A loop tyrosine, flanked by a serine and a leucine, marked the binding site on this target, a sortase family protein from the unclassified Parcubacteria group. The starting design was a helical minibinder of 65 residues. All structures and binding effects described here were computed from models of the complex, and none was measured.

Target sequence: MAASALAPIVSELPTKIEIPDISLAAVIVNPTTTDIPSLDEKLLKGVVRYPTSAKLGEDGNVVLFGHSSYLPVVKNQAYKTFNGIQKLAMGDVVTVYSSATAYTYRVRSVVEEKADDNTAIPLSVAGKVLTLVTCNSFGQKTDRFVVVADFVESHSVST

Starting binder: NNMTREEIIKEMMEAVGDRDLEEAEEVLKKAEGDPELFKQLAEVVKALRAKEYYRAEKLILKVAQ

Predicted structure:
Amino acid sequence: MAASALAPIVSELPTKIEIPDISLAAVIVNPTTTDIPSLDEKLLKGVVRYPTSAKLGEDGNVVLFGHSSYLPVVKNQAYKTFNGIQKLAMGDVVTVYSSATAYTYRVRSVVEEKADDNTAIPLSVAGKVLTLVTCNSFGQKTDRFVVVADFVESHSVST
Amino acid sequence: NNMTREEIIKEMMEAVGDRDLEEAEEVLKKAEGDPELFKQLAEVVKALRAKEYYRAEKLILKVAQ
């Protein structure tokens, strides 16, 4: 019985994120290099999962970056991908999808980091954590919003 | 050319929103006949050149008030 009790390790790439409370829905891209120009290019295609951060189902930190903008009108929607994450509050729901599975997280914290006070986002943490970061360039320290959320449950989605 | 102050500010806001430094520099030249506006927009372009996009956005919003 003990030998057969080990569950399969789940490790899936995220493909999209939804946060209904702020009307946010975006595709997620998963670059495999940390080359800054490549990462910046990928930010124009959607939400970027930082390479080497955790995948869905793994212990650790799934780290997602997206643009946001203060401007009232922005024609290129790629610059508004994470608009509104600063309005989230503790307990709000964030859903991240793989191709077949929905992973539900609840917000633990929302902070504004000033450019001079940016801290490294930890890639390895205890438990299953999701971190959302507004980012205008991977090569620059800027003011940003950082949302940390804890895993709650996952379930298969219908096709 | 005789663009209005409001039209120049709108073009700069569009350039900042697209993160388009080349267009922002072209728009700045259109403000050369208005020294106060030119000075304000030069700060916007400086922020954009440094890739300080939120700062550039805050500055152009202040100019547009």

Helix 4 of the binder lay against the target loop running from S68 to L71, and helix 1 reached the target's L71 and K75. Each round made substitutions in the parent sequence, meaning the best binder up to that point.

Round 1 combined A50->K, Y54->A and K58->E. A50 had grazed the target's Q140. Y54 had hydrogen-bonded to target S68 and rested against Y70 and D143, while K58 lay on target Y70, near the like charge of K114. In silico, affinity declined relative to the parent sequence, and no reliable pose emerged. Losing the aromatic ring was a plausible cause, though the substitutions could not be judged separately.

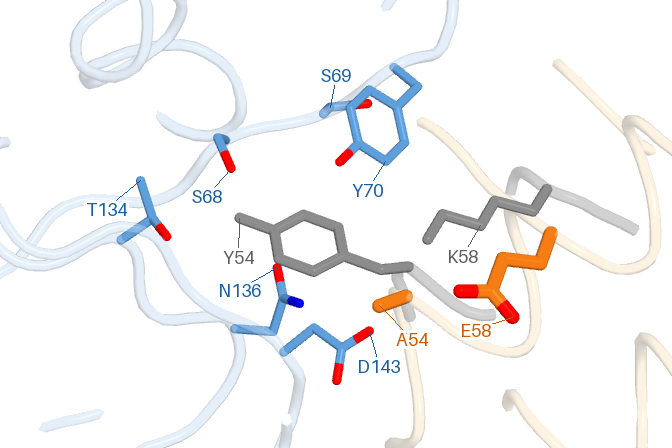
Y54->A and K58->E near target S68, Y70 and D143, with old side chains in gray, new ones in orange and target residues in blue. Dashes in these pictures mark polar contacts in a single prediction; the description keeps to bonds found in a majority of the models.

Round 2 made E57->M. This helix 4 glutamate had hydrogen-bonded to the target's S69 and the backbone of Y70, and pressed against both residues and L71. Taken alone, the substitution was predicted to loosen binding. The model could not place the variant with confidence. Methionine had the reach but no carboxylate, so it presumably could not sustain those bonds.

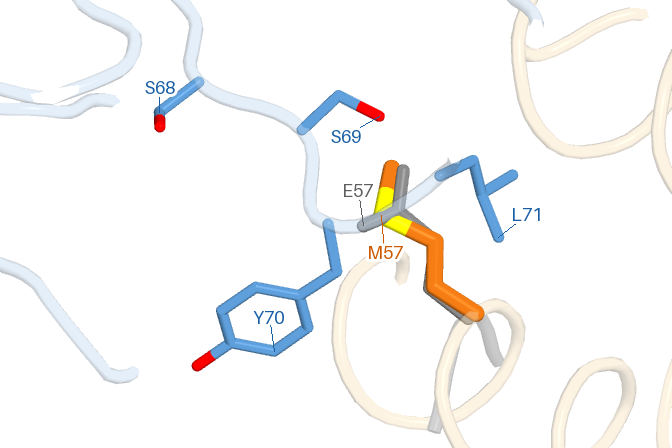
E57->M beside target S68, S69, Y70 and L71.

Round 3 made E52->K at a binder loop position with no lasting target contact. The model suggested that affinity stayed about where it was, and the parent sequence was kept. K52 only brushed the target's Q140. Elsewhere, binder D18 gained a backbone hydrogen bond from target N76, and binder Y54 met target N136. The charge reversal probably mattered little because the position was peripheral.

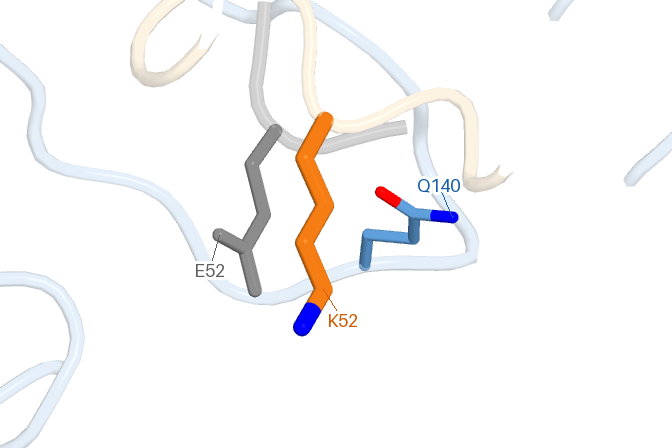
E52->K near target Q140.

Round 4 paired Y53->T with E57->L in helix 4. Y53 had leaned on the target's N136, and E57 had bonded to target S69 and Y70. Against the parent sequence, the pair was expected to lose heavily on binding. No dependable pose was found. Losing the carboxylate again could have explained this, leaving threonine's share unknown.

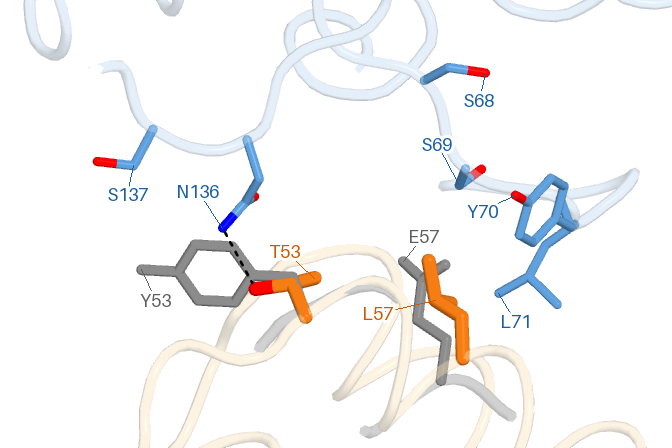
Y53->T and E57->L with target S68 to L71, N136 and S137.

Round 5 paired D18->E with Y54->W. D18, in helix 1, had only skimmed the target's N76 and Y79, while Y54 had bonded to target S68 and touched Y70 and D143. In silico, affinity improved, and this variant became the parent sequence. E18 hydrogen-bonded to the backbone of target K75 and N76. W54 bonded to the backbone of target S68, kept Y70 and D143, and spread onto T134, C135, N136 and T142. The longer acid and the broader ring each seemed to reach more of the target, but neither was tested alone.

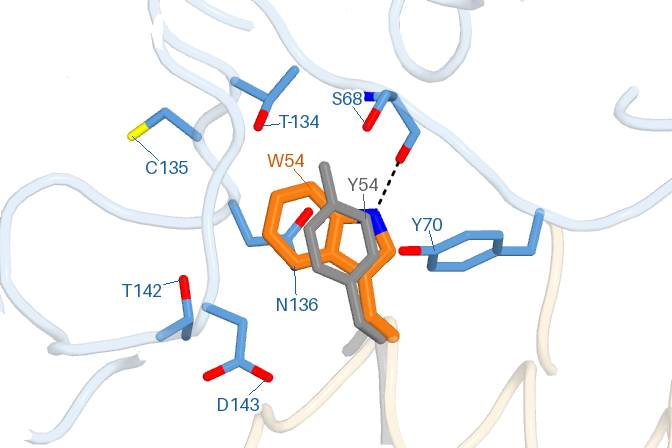
Y54->W among target S68, Y70, T134, C135, N136, T142 and D143.

Round 6 combined V16->F, G17->P and E57->I. In helix 1, V16 had rested on the target's L71, and G17 had lightly touched target L71, V74 and Y79. E57 still held target S69 and Y70. Taken as a whole, the variant was predicted to bind far less tightly than the parent sequence. Its placement was uncertain. Isoleucine could not accept hydrogen bonds through its side chain, and proline or the bulky phenylalanine may also have disturbed helix 1.

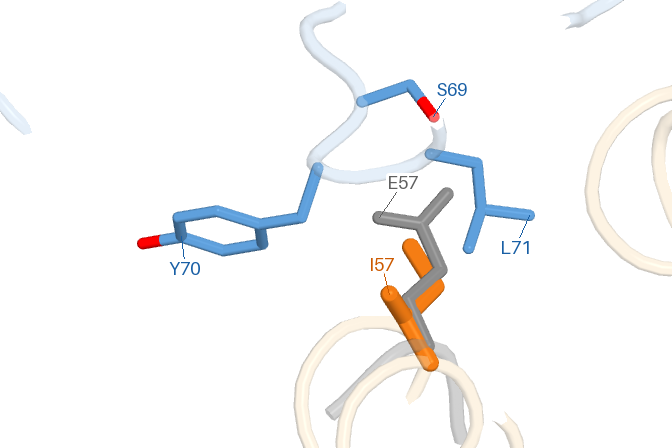
E57->I by target S69, Y70 and L71, with the variant laid onto the earlier design's pose.

Round 7 combined E18->P, W54->E and E57->D. E18 had bonded to the target backbone at K75 and N76, W54 had covered the surface from target S68 to D143, and E57 had bonded to target S69 and Y70. The model suggested much lower affinity than before and offered no trustworthy pose. Aspartate kept the charge with less reach, but the loss of the ring and of the E18 side chain could equally have been responsible.

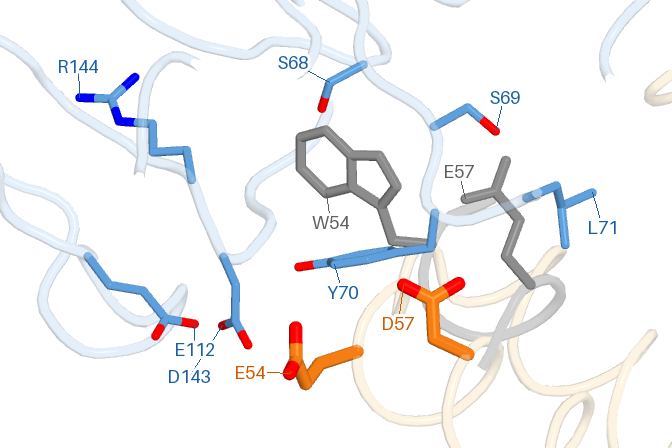
W54->E and E57->D near target S68 to L71, E112, D143 and R144, with the variant laid onto the earlier design's pose.

Round 8 made E57->N, replacing the partner of target S69 and Y70 with a small amide. Against the parent sequence, it was predicted to lose by a wide margin. The binder found no convincing position. Polarity alone seemed insufficient, since asparagine was both shorter than glutamate and uncharged.

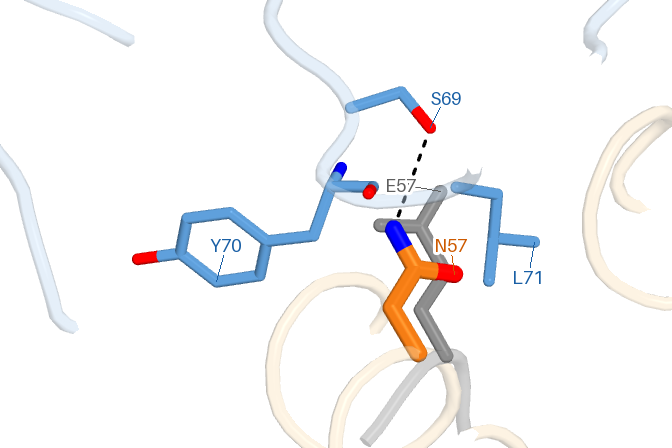
E57->N beside target S69, Y70 and L71.

Round 9 made E57->L by itself, where the glutamate had touched target L71 as well as bonding to S69 and Y70. In silico, affinity declined sharply, and the pose was unresolved. Any hydrophobic contact with target L71 apparently could not repay the lost hydrogen bonds. This substitution might therefore have been enough to explain round 4.

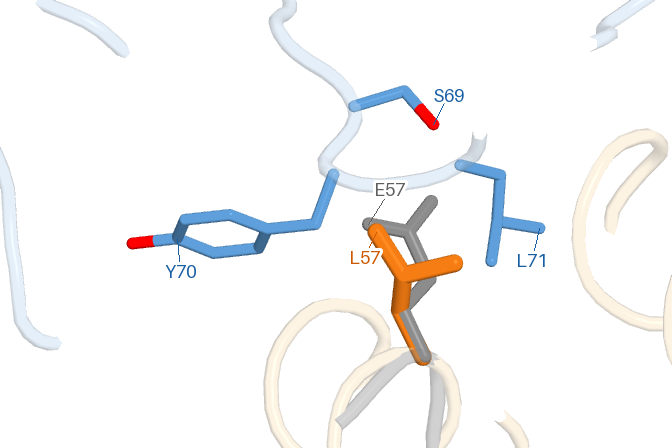
E57->L by target S69, Y70 and L71, with the variant laid onto the earlier design's pose.

Round 10 made E57->R, reversing the charge that faced target S69 and Y70. Taken alone, the substitution was expected to weaken binding greatly. Again no reliable complex formed in the model. Arginine's side chain donates hydrogen bonds, whereas this loop appeared to need an acceptor.

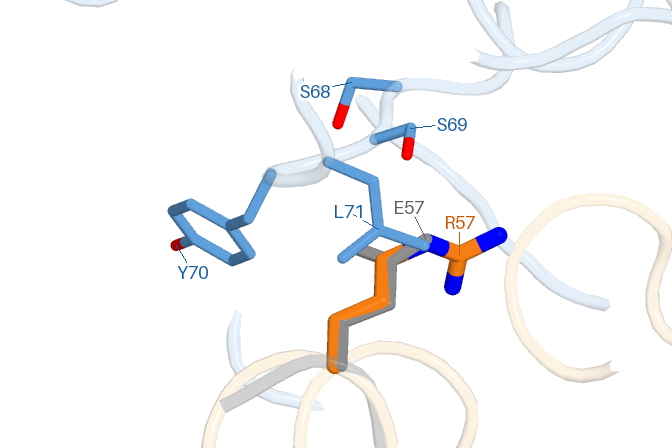
E57->R by target S68 to L71, with the variant laid onto the earlier design's pose.

Round 11 paired R19->E with K58->I. R19, in a binder loop, had bonded to the backbone of target S68 and lain against Y79, while K58 had rested on target Y70. The model suggested that affinity fell far below that of the parent sequence. The binder shifted, with E19 against target K75 and I58 just reaching target T142. Binder G17 gained a backbone bond to target K75, but binder E18 lost its hold on K75 and N76. The new acid may have competed with E18, although lost packing at position 58 was another possibility.

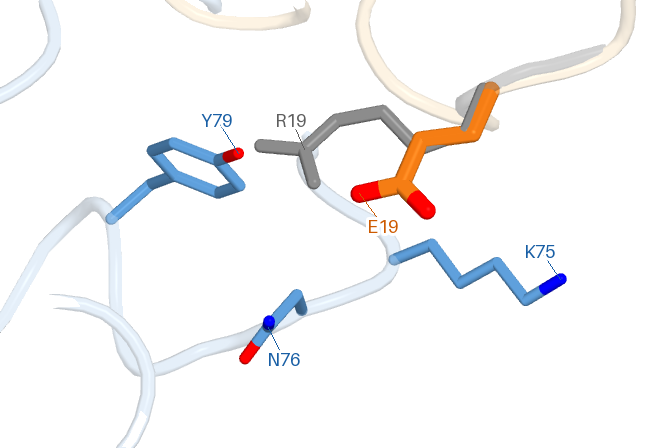
R19->E near target K75, N76 and Y79, with the old binder laid onto the new pose.

Round 12 made E57->V, putting a short, branched side chain where glutamate had bonded to target S69 and Y70. Against the parent sequence, it was predicted to lose substantially. V57 touched target Y70 and L71 without hydrogen bonds, and the binder moved. Its K10 and E14 met target V73, while its M13 left target L71, its R19 left Y79 and its W54 lost the bond to S68. The glutamate thus seemed to set the alignment of the whole interface.

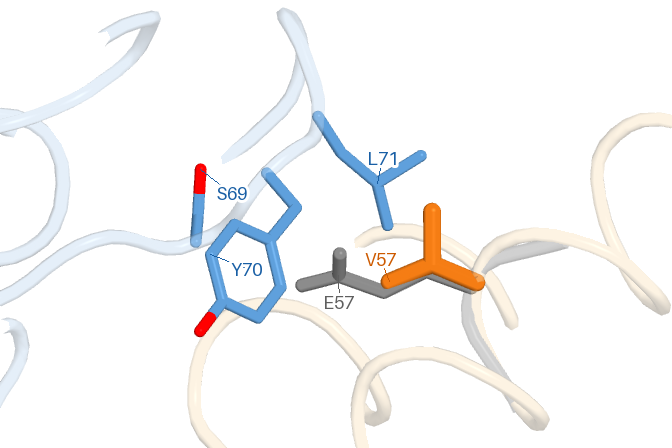
E57->V by target S69, Y70 and L71, with the old binder laid onto the new pose.

Round 13 made R19->H, where arginine had bonded to the backbone of target S68 and touched Y79. In silico, affinity improved, and the substitution entered the parent sequence. H19 stayed against target Y79 without the S68 bond. Binder W54 gained target F145 and gave up C135, N136 and T142. A compact ring may have suited Y79 better than either a long base or an acid, but the contacts did not clearly explain the gain.

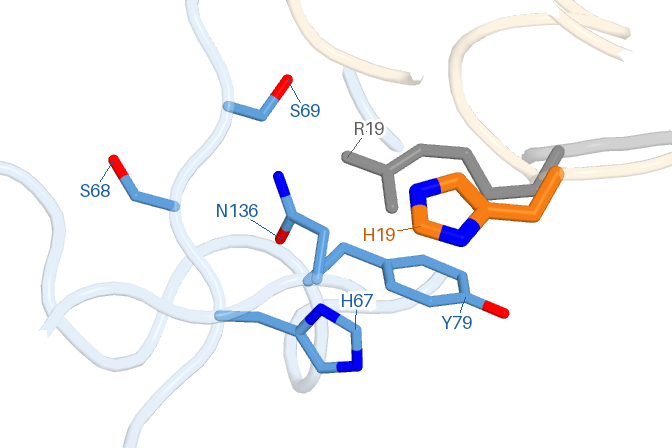
R19->H among target H67, S68, S69, Y79 and N136.

Round 14 made Y53->I, where tyrosine had leaned on the target's N136. Taken alone, the substitution was predicted to tighten binding, and it was carried forward. I53 touched the same target residue, so the contacts left the improvement unexplained. The position evidently did not need an aromatic ring.

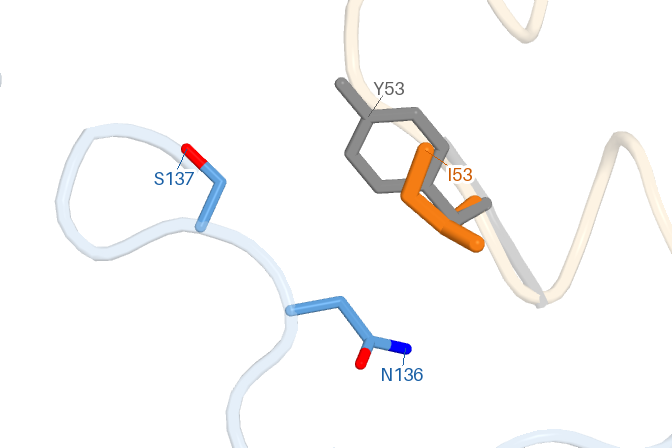
Y53->I beside target N136 and S137.

Round 15 combined M12->Q, M13->I and E52->Q. In helix 1, M13 had rested on the target's L71, while neither M12 nor the loop residue E52 had held a lasting contact. The model suggested higher affinity than before, and all three entered the parent sequence. Q12 stayed clear of the target, I13 remained on target L71, and Q52 hydrogen-bonded to the backbone of target K141. That bond, which lysine had not made in round 3, may have helped, but its contribution was not isolated.

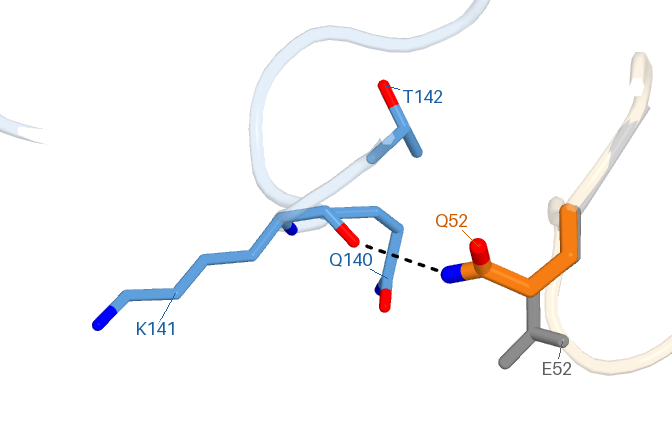
E52->Q near target Q140, K141 and T142.

Round 16 combined E57->M, K58->E and L61->I in helix 4. All three old residues had touched the target's Y70, with E57 supplying hydrogen bonds and L61 also contacting target L71. Against the parent sequence, the variant was expected to lose badly on binding. It had no credible pose. Methionine had already been unfavorable alone, so the other substitutions could not be assessed.

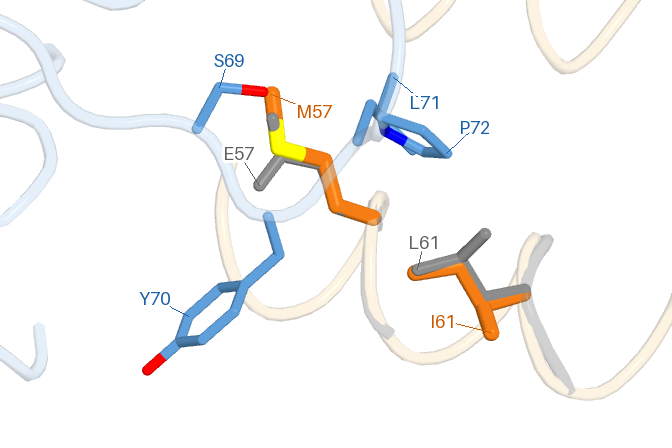
E57->M and L61->I by target S69 to P72, with the variant laid onto the earlier design's pose.

Round 17 combined G17->I, Q52->D and W54->Q. G17 had lain close to target L71, V74 and Y79, and Q52 had bonded to target K141. W54 had bonded to target S68 and pressed on Y70, D143, R144 and F145. In silico, affinity declined steeply, and the model settled on no firm pose. Losing the ring was a likely contributor, though crowding at position 17 or the shorter side chain at 52 may have added to it.

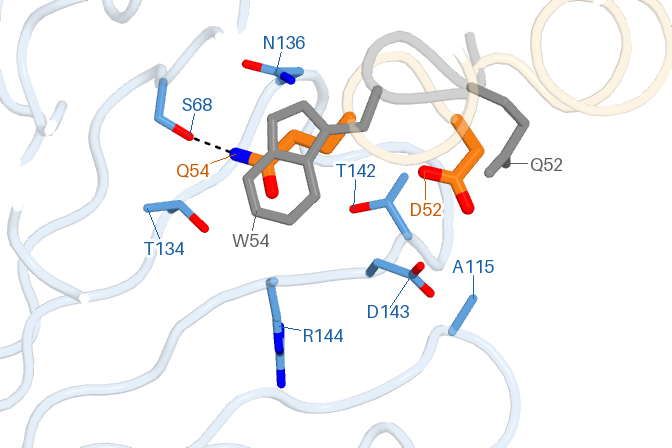
W54->Q and Q52->D near target S68, T134, N136, T142, D143 and R144.

The best design overall came from round 15 and carried M12->Q, M13->I, D18->E, R19->H, E52->Q, Y53->I and Y54->W. It was predicted to bind far better than the starting design, with a confidently modelled interface.

Final binder: NNMTREEIIKEQIEAVGEHDLEEAEEVLKKAEGDPELFKQLAEVVKALRAKQIWRAEKLILKVAQ

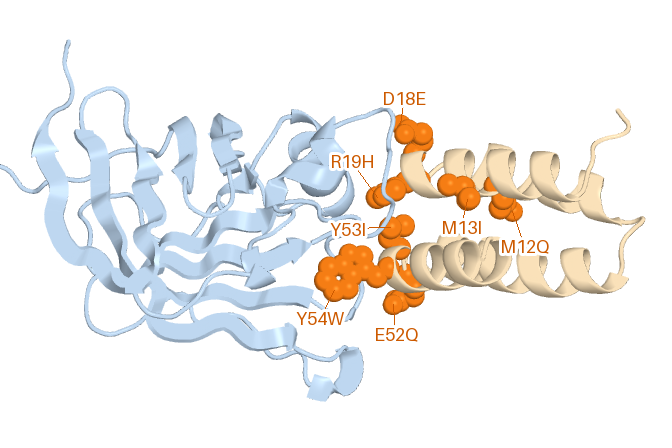
The whole final complex, with the target in pale blue, the binder in pale orange and side chains that differ from the start as orange spheres.

Above all, the predictions favored glutamate at binder position 57, hydrogen-bonded to target S69 and the backbone of Y70. They also favored a large aromatic residue at 54, with tryptophan in the best design bonding to target S68 and lying between Y70 and the stretch from D143 to F145. Around this core, the binder's I13, K58 and L61 covered target Y70 and L71 with nonpolar surface.

At the edges, single substitutions supported histidine at binder position 19, against target Y79, and isoleucine at 53, against target N136. Glutamate at 18 and glutamine at 52 reached the target's backbone, though both had improved the predictions only alongside other substitutions.

The clearest thing to avoid was replacing binder E57, whether with a hydrophobic, shorter polar or basic side chain. On the weaker evidence of combined substitutions, the predictions also disfavored losing the ring at 54, an acid at 19, proline at 17 or 18, and replacing G17 with a bulky residue or K58 with glutamate or isoleucine.